Point mutations in an antibody Fv modelled against a bacterial glycoside hydrolase

The starting design was an antibody Fv, made of heavy (HC) and light (LC) variable domains, set against a largely helical surface of a bacterial glycoside hydrolase family protein. All structures and binding effects described here were computed, and none were measured.

Target sequence, possibly a single domain of the protein: MLSKKLVRYANSAVSCIYVPISAKMLASFIDFNYNVGEYRFCHSSTVELLNKREYEAACEGMRKYTLSG

Starting design: VH: EVHLQQSGPELVKPGASVKMSCKTSGYTFTRHFMHWMKQSHGKSLEWIGGINPSSGYTTYNQKFKVRATLTVGRSSSTAYMDLRSLTSEDSAVYYCVRADGYDPRRFDVWGAGTTVTVSS VL: DIVLTQSPGSLTVSLGQRATISCRASESVKRVFLDFMHWYQQKPGQSPKLLIYRASKLHFGIPARFNGSGSGTDFALTINPVEADDVATYFCQQTGNMQRTFGGGTKLEIK

This is the structural model for those sequences.
Amino acid sequence: MLSKKLVRYANSAVSCIYVPISAKMLASFIDFNYNVGEYRFCHSSTVELLNKREYEAACEGMRKYTLSG
Amino acid sequence: EVHLQQSGPELVKPGASVKMSCKTSGYTFTRHFMHWMKQSHGKSLEWIGGINPSSGYTTYNQKFKVRATLTVGRSSSTAYMDLRSLTSEDSAVYYCVRADGYDPRRFDVWGAGTTVTVSS
Amino acid sequence: DIVLTQSPGSLTVSLGQRATISCRASESVKRVFLDFMHWYQQKPGQSPKLLIYRASKLHFGIPARFNGSGSGTDFALTINPVEADDVATYFCQQTGNMQRTFGGGTKLEIK
Repeated sequence: MLSKKLVRYANSAVSCIYVPISAKMLASFIDFNYNVGEYRFCHSSTVELLNKREYEAACEGMRKYTLSG
Repeated sequence: EVHLQQSGPELVKPGASVKMSCKTSGYTFTRHFMHWMKQSHGKSLEWIGGINPSSGYTTYNQKFKVRATLTVGRSSSTAYMDLRSLTSEDSAVYYCVRADGYDPRRFDVWGAGTTVTVSS
Repeated sequence: DIVLTQSPGSLTVSLGQRATISCRASESVKRVFLDFMHWYQQKPGQSPKLLIYRASKLHFGIPARFNGSGSGTDFALTINPVEADDVATYFCQQTGNMQRTFGGGTKLEIK
């Protein structure tokens, strides 16, 4: 995991997030972005929930994906 | 070869509704968000709202949320906007606009626009 | 609401010269490492055309004489050299929040 990959996935994650987000939560969504890929992340129901400010639901959806995945 | 074909001009009276269409070709319709923009004559652009054609998820500018409804016809690769309770301030050109699939803040393809004229 | 103020409202230059258009945001449009400011060209009777995205990136097919710069709240579009085909109105747009606000526009004319 090189720093260039971190910057790439941080940048693509923030390109799909329109709402205020804490640094800790953002780090989790960057990891999710890396694991599912940029296209899937940006079109996911998880990101749609996040952009509705449904933070708890978005985080729960992300946990289910990583556990099943 | 990406193309967004918008419906023709509308002349309507105050209080009416208009439903305009944006038929797409040259790309996979469900893989790109679709947005709508308003441009009054001689003025800047305003974002009305956007829709994920795959999920049907919509977002709206609060200014338009009460009066605008975005929908899609997936089988026809067509986006629609229904704008209700029109006033003279709604006389404008309305654009459908495709967002890039990987960078959805990049509005990369615009339709030619649908002109709506509201007159008494 | 993030308000964008473009200046000047109109600009007249000679062919071959530099044109610079300013866009100032009422609050920062920078998110982490990215500045969510974009530039569009609109010729009379046409739809807008994306020129620059994320402050400084050229959109595919846009000539290198178009250059975007700035960060945070202050941004500029530079056209150098100006060609006859550049007669248009130019708009900035922020996508740093859900409102996706546009600037008021700058009309470029050639002497």

Residues were numbered sequentially along each chain, without an antibody numbering scheme. CDR-L1 lay along the target helix bearing V7, N11, V14 and S15, and CDR-L3 met target Y18 in the following loop. CDR-H1 and CDR-H2 covered target Y39, H43, E48 and K52, while CDR-H3 reached both regions. Each variant was built on and compared with the baseline, meaning the best design up to that point.

Variant 1. Versus the starting design, the variant with LC R31->Y and LC F33->Y was predicted to be the stronger binder. In CDR-L1, R31 had only grazed target V14, whereas Y31 packed against target V14, I17, Y18 and V19 and hydrogen-bonded to the V19 backbone. F33 had rested on target V7 and N11; Y33 instead lay against A10, N11 and V14, with hydrogen bonds to the A10 and N11 backbone and the N11 side chain. LC V32 also gained contact with target L26. Tyrosine plausibly suited this mix of nonpolar side chains and accessible backbone, although the gain could not be divided between the mutations. Both entered the baseline.

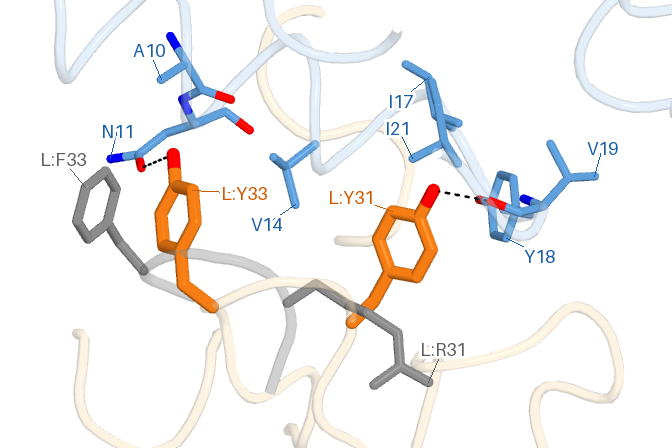
LC F33->Y and LC R31->Y beside target A10, N11, V14 and I17 to V19, with old side chains in gray, new ones in orange and target residues in blue. Dashes in these pictures mark polar contacts in a single prediction; the discussion ignores those that don't recur across predictions.

Variant 2. The variant with HC R105->W and LC Y31->V was modelled as a far weaker binder than the baseline. R105, in CDR-H3, had hydrogen-bonded to the backbone of target V14, S15 and I17 and packed against S15 and Y18. Tryptophan lacks arginine's array of hydrogen-bond donors, and valine offers less surface than LC Y31 had laid on the target loop. No reliable pose emerged, and either mutation could have been responsible. Neither was kept.

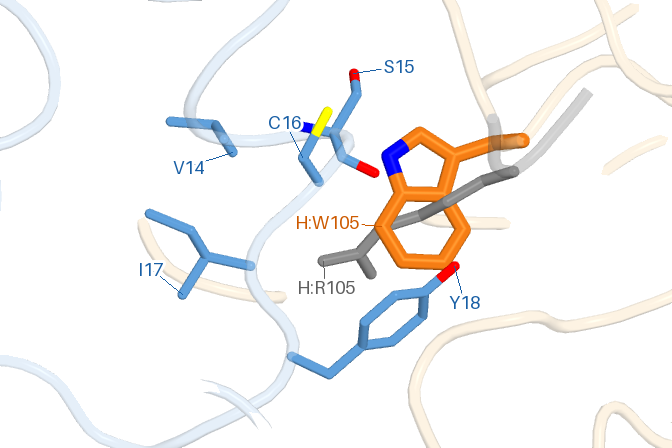
HC R105->W laid onto the earlier design's pose, with target V14 to Y18.

Variant 3. With HC Y57->W, predicted association was about on par with the baseline. Both rings at this CDR-H2 position packed against target E48 and K52, so the larger indole apparently found nothing more to engage. Y57 was retained.

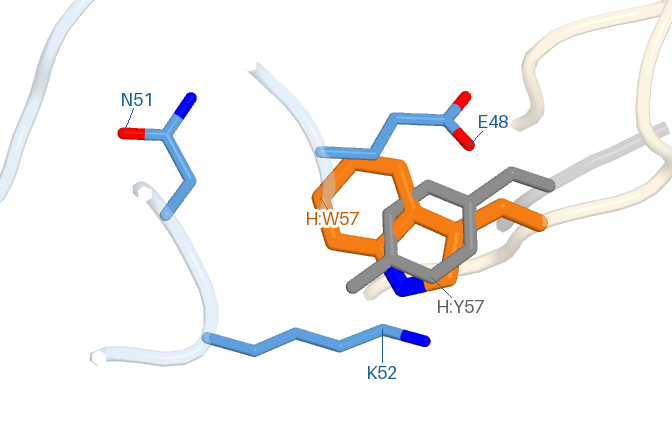
HC Y57->W with target E48, N51 and K52.

Variant 4. Versus the baseline, the variant with HC R31->D and LC L34->I was expected to bind about equally well. In CDR-H1, D31 packed against target Y39 and hydrogen-bonded to target H43 through its own backbone, as R31 did in the baseline. A main-chain bond can survive a charge reversal, which may explain the tolerance. In CDR-L1, I34 covered target N11 and V14 just as its isomer leucine had. Neither mutation was adopted.

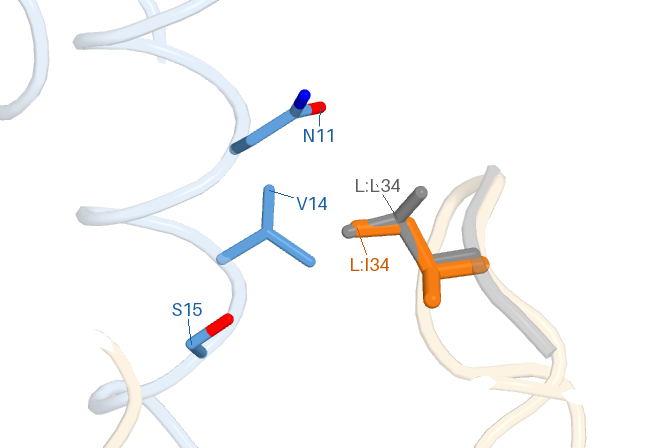
LC L34->I with target N11, V14 and S15.

Variant 5. The variant with HC R31->Y and LC Y31->F was little different from the baseline in predicted binding. HC Y31 preserved the contacts with target Y39 and H43. LC F31 still packed against target V14, I17, Y18 and V19 but, lacking a hydroxyl, lost the bond to the V19 backbone. Unless the mutations offset each other, the ring mattered more there than the hydrogen bond. The baseline stood.

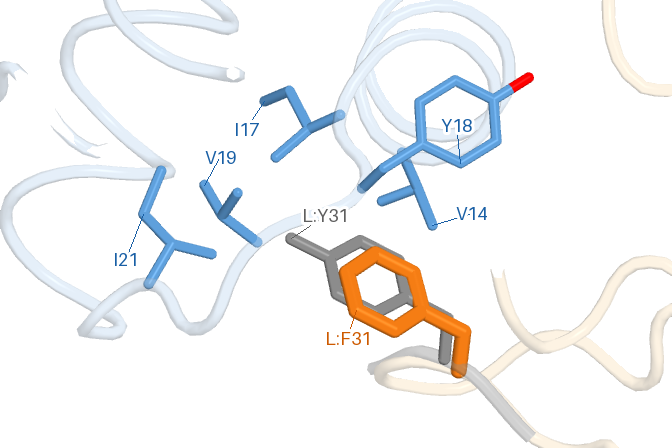
LC Y31->F with target V14, I17, Y18, V19 and I21.

Variant 6. With HC S55->Q and HC Y57->R, association was predicted to be disfavored relative to the baseline. S55 had hydrogen-bonded to target E48, but the longer Q55 bonded to the target H43 backbone instead. R57 packed against E48 and formed a salt bridge with it, while losing the tyrosine's contact with target K52. The ion pair apparently did not repay what CDR-H2 gave up, though the cost could not be assigned to either mutation. Both were dropped.

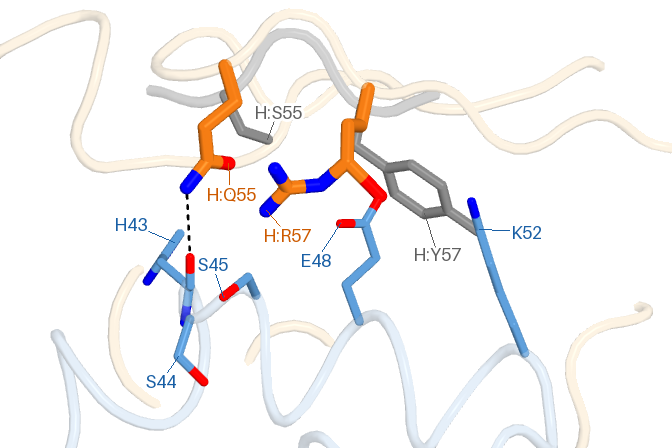
HC Y57->R and HC S55->Q with target H43, S44, S45, E48 and K52.

Variant 7. Versus the baseline, the LC N97->T variant was computed to be the stronger binder. This CDR-L3 position made only marginal contact with target Y18 before and after, so the contacts did not explain the gain. An effect of the β-branched threonine on loop shape was possible but not shown. T97 was carried forward.

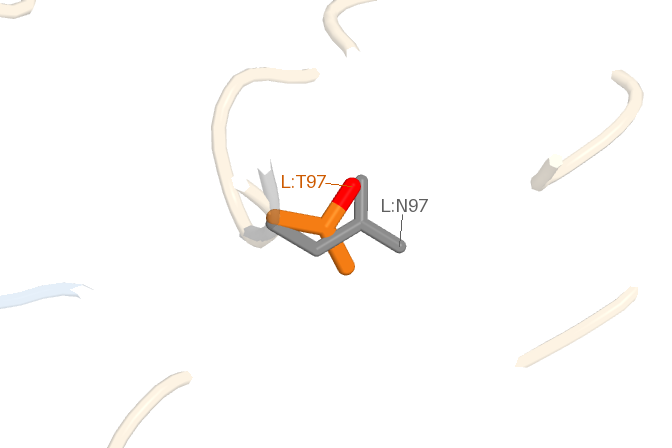
LC N97->T, with no target residue close enough to be drawn.

Variant 8. The HC R31->E variant was essentially no different from the baseline in modelled binding. Packing against target Y39 and the main-chain bond to target H43 both persisted. This lone charge reversal supported the inference that the side chain at this position mattered little. R31 stayed.

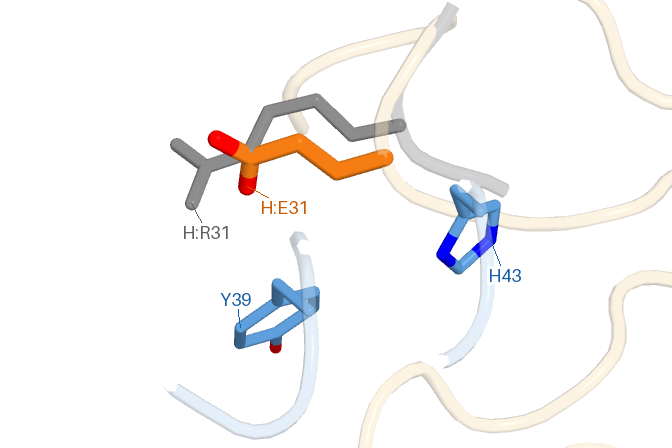
HC R31->E with target Y39 and H43.

Variant 9. For the binder carrying LC Y33->D, predicted association was less favorable than for the baseline. Y33 had packed against target A10 and V14 and hydrogen-bonded to A10 and N11, whereas D33 held no stable contact. Aspartate was probably too short and too polar to replace a ring lying against this helix. It was not kept.

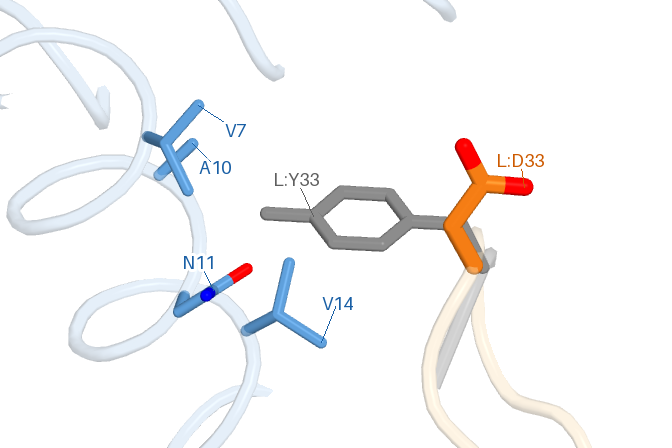
LC Y33->D with target V7, A10, N11 and V14.

Variant 10. Versus the baseline, the variant with HC N52->I and HC R105->S was predicted to bind far more weakly. N52, in CDR-H2, had hydrogen-bonded to target E48 and the H43 backbone, which an isoleucine side chain cannot do. Serine was presumably too short to replace R105 at the backbone of target V14, S15 and I17. The complex could not be placed with confidence, and the two effects were not separable. Both mutations were discarded.

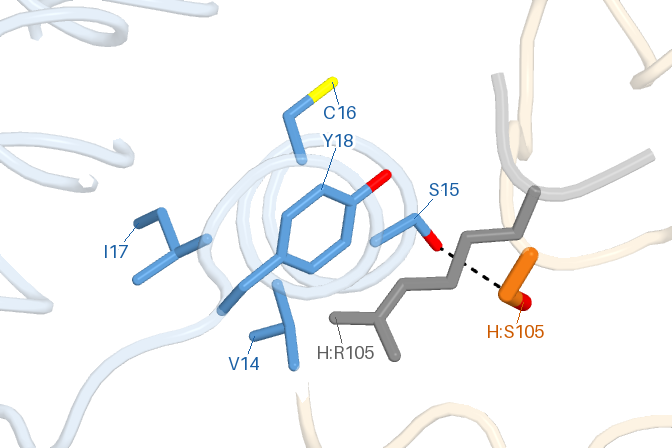
HC R105->S with target V14 to Y18.

Variant 11. The HC R105->D variant was computed to be a much weaker binder than the baseline. It had no dependable pose, and here the loss could be traced to position 105 alone. The arginine sat where the target helix gives way to a loop, and its guanidinium probably donated hydrogen bonds to the carbonyls of V14, S15 and I17. A short, negative carboxylate could supply neither those bonds nor the same packing on target Y18. R105 remained.

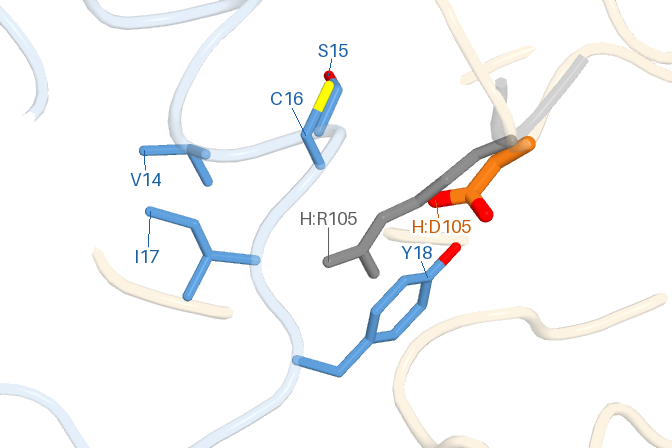
HC R105->D laid onto the earlier design's pose, with target V14 to Y18.

Variant 12. With HC F33->Y, modelled association was roughly level with the baseline. In CDR-H1, F33 had packed against target C42 and H43. Y33 kept the H43 packing and hydrogen-bonded to the C42 backbone and to target E48. These bonds may only have repaid the cost of stripping water from the polar groups. The phenylalanine was retained.

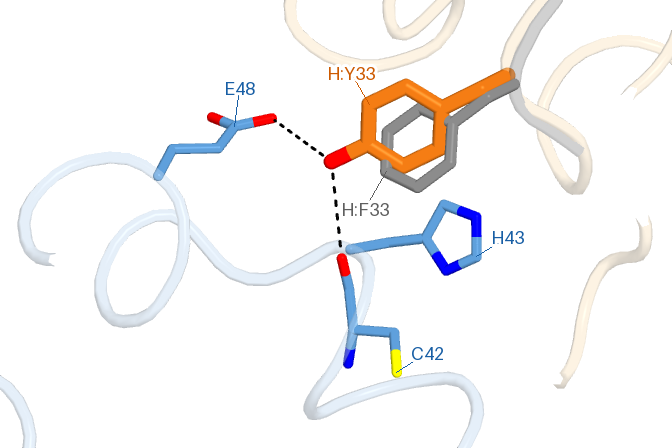
HC F33->Y with target C42, H43 and E48.

Variant 13. Versus the baseline, the LC T95->V variant was predicted to be about as good a binder. The two similarly shaped residues each only brushed target Y18 from CDR-L3, so exchanging a hydroxyl for a methyl left the contacts much as they were. It was not adopted.

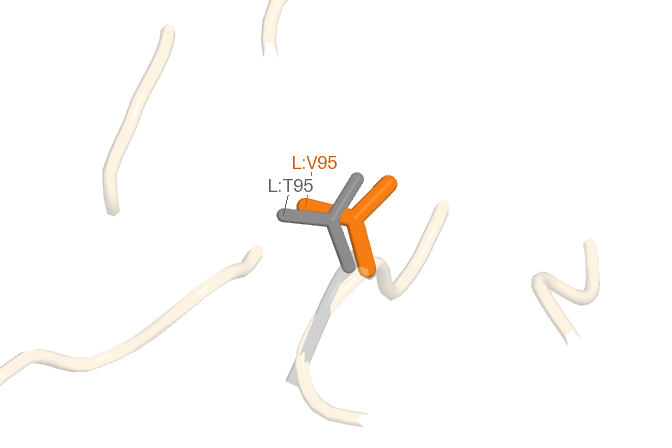
LC T95->V, with no target residue near enough to be drawn.

Variant 14. The LC Y33->V variant was expected to be a weaker binder than the baseline. Like aspartate, valine made no lasting contact in place of the tyrosine's interactions with target A10, N11 and V14. Since a charged and a nonpolar replacement fared alike, the likely shared shortcoming was reach. Y33 stayed.

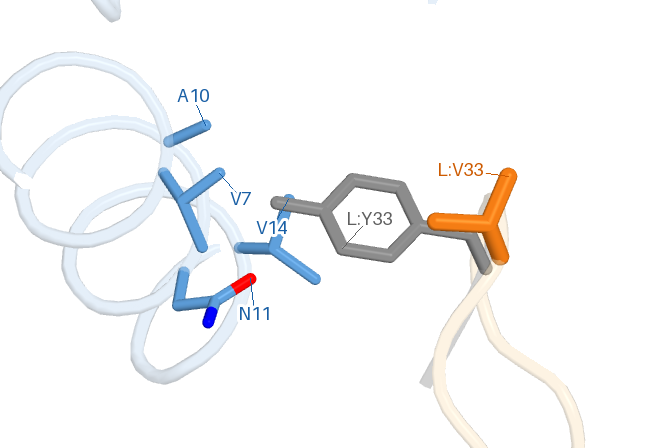
LC Y33->V with target V7, A10, N11 and V14.

Variant 15. For the binder carrying HC F33->V, computed association was disfavored relative to the baseline. V33 lost the packing on target C42 and H43. HC N52 also lost its bond to the H43 backbone and HC P104 its contact with C42, although LC Y33 gained packing on target N11. Given that tyrosine was tolerated, an aromatic ring here seemed both to fill the space and to support neighboring contacts. The mutation was dropped.

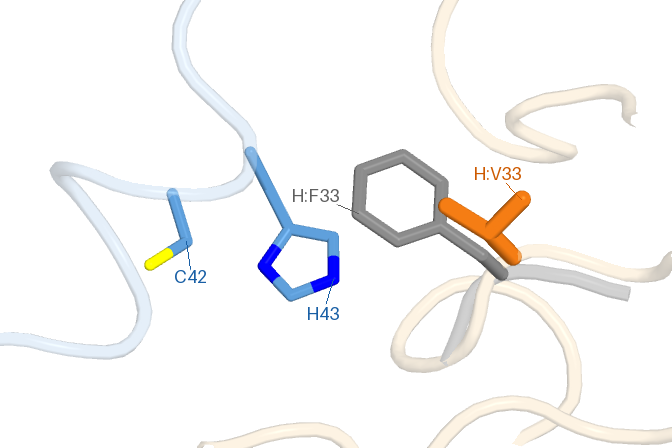
HC F33->V with target C42 and H43.

Variant 16. Versus the baseline, the HC Y102->K variant was predicted to be the stronger binder. In CDR-H3, K102 kept the tyrosine's packing against target E38 and Y39 and added a salt bridge to E38, while HC D103 gained contact with target S15. The lysine also came near the like charge of target R8, but the additions apparently outweighed any repulsion. Unlike the salt bridge in variant 6, this one displaced no existing contact. K102 joined the baseline.

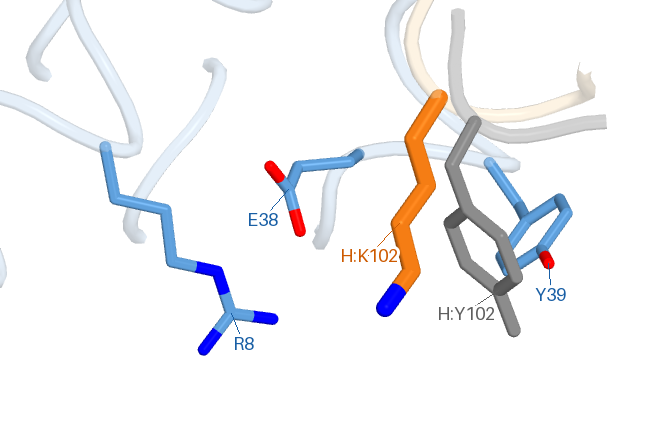
HC Y102->K with target R8, E38 and Y39.

Variant 17. The variant with HC Y57->N and HC R105->L was modelled as a far weaker binder than the baseline. It yielded no trustworthy pose. Asparagine removed the ring that had lain on target E48 and K52, and the leucine side chain could not hydrogen-bond to the backbone of target V14, S15 and I17. Losing R105 was the likelier cause, given variant 11, but N57 was never tested alone. Neither was kept.

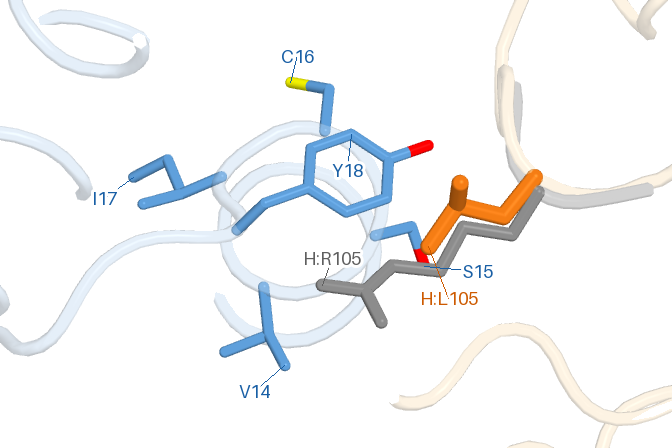
HC R105->L laid onto the earlier design's pose, with target V14 to Y18.

The best design overall was variant 16, which carried LC R31->Y, LC F33->Y, LC N97->T and HC Y102->K. It had a confidently modelled interface and was predicted to bind far better than the starting design.

Final design: VH: EVHLQQSGPELVKPGASVKMSCKTSGYTFTRHFMHWMKQSHGKSLEWIGGINPSSGYTTYNQKFKVRATLTVGRSSSTAYMDLRSLTSEDSAVYYCVRADGKDPRRFDVWGAGTTVTVSS VL: DIVLTQSPGSLTVSLGQRATISCRASESVKYVYLDFMHWYQQKPGQSPKLLIYRASKLHFGIPARFNGSGSGTDFALTINPVEADDVATYFCQQTGTMQRTFGGGTKLEIK

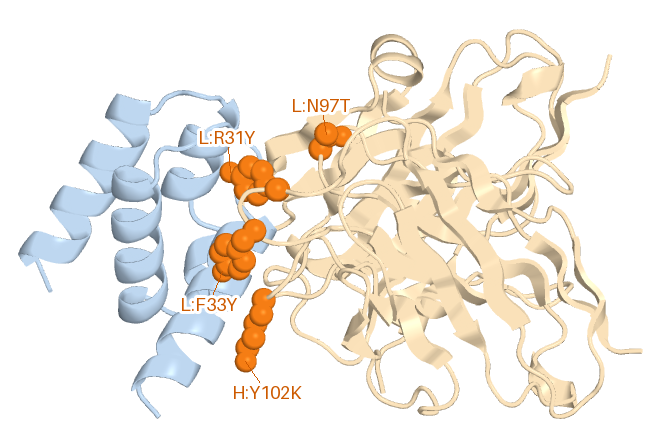
The whole final complex, with the target in pale blue, the binder in pale orange and side chains that differ from the start as orange spheres.

Against this target, the predictions most clearly favored arginine at HC 105, bonded to the backbone of target V14, S15 and I17. They also favored aromatic rings at LC 31 over target V14 and I17 to V19, and at HC 33 against target H43, with phenylalanine and tyrosine appearing interchangeable at both. Tyrosine was preferred at LC 33, along target A10, N11 and V14, and lysine at HC 102, opposite target E38. Threonine was favored at LC 97 for no evident reason.

Around target E48 and K52, the predictions supported keeping the small polar HC N52 and S55 and an aromatic at HC 57, though the evidence against changing them came only from paired mutations. HC 31 tolerated varied side chains, and LC 34 and LC 95 accepted conservative swaps. The changes to avoid, by these predictions, were replacing HC R105, putting short side chains at position 33 of either chain, and giving up established packing and hydrogen bonds for a salt bridge.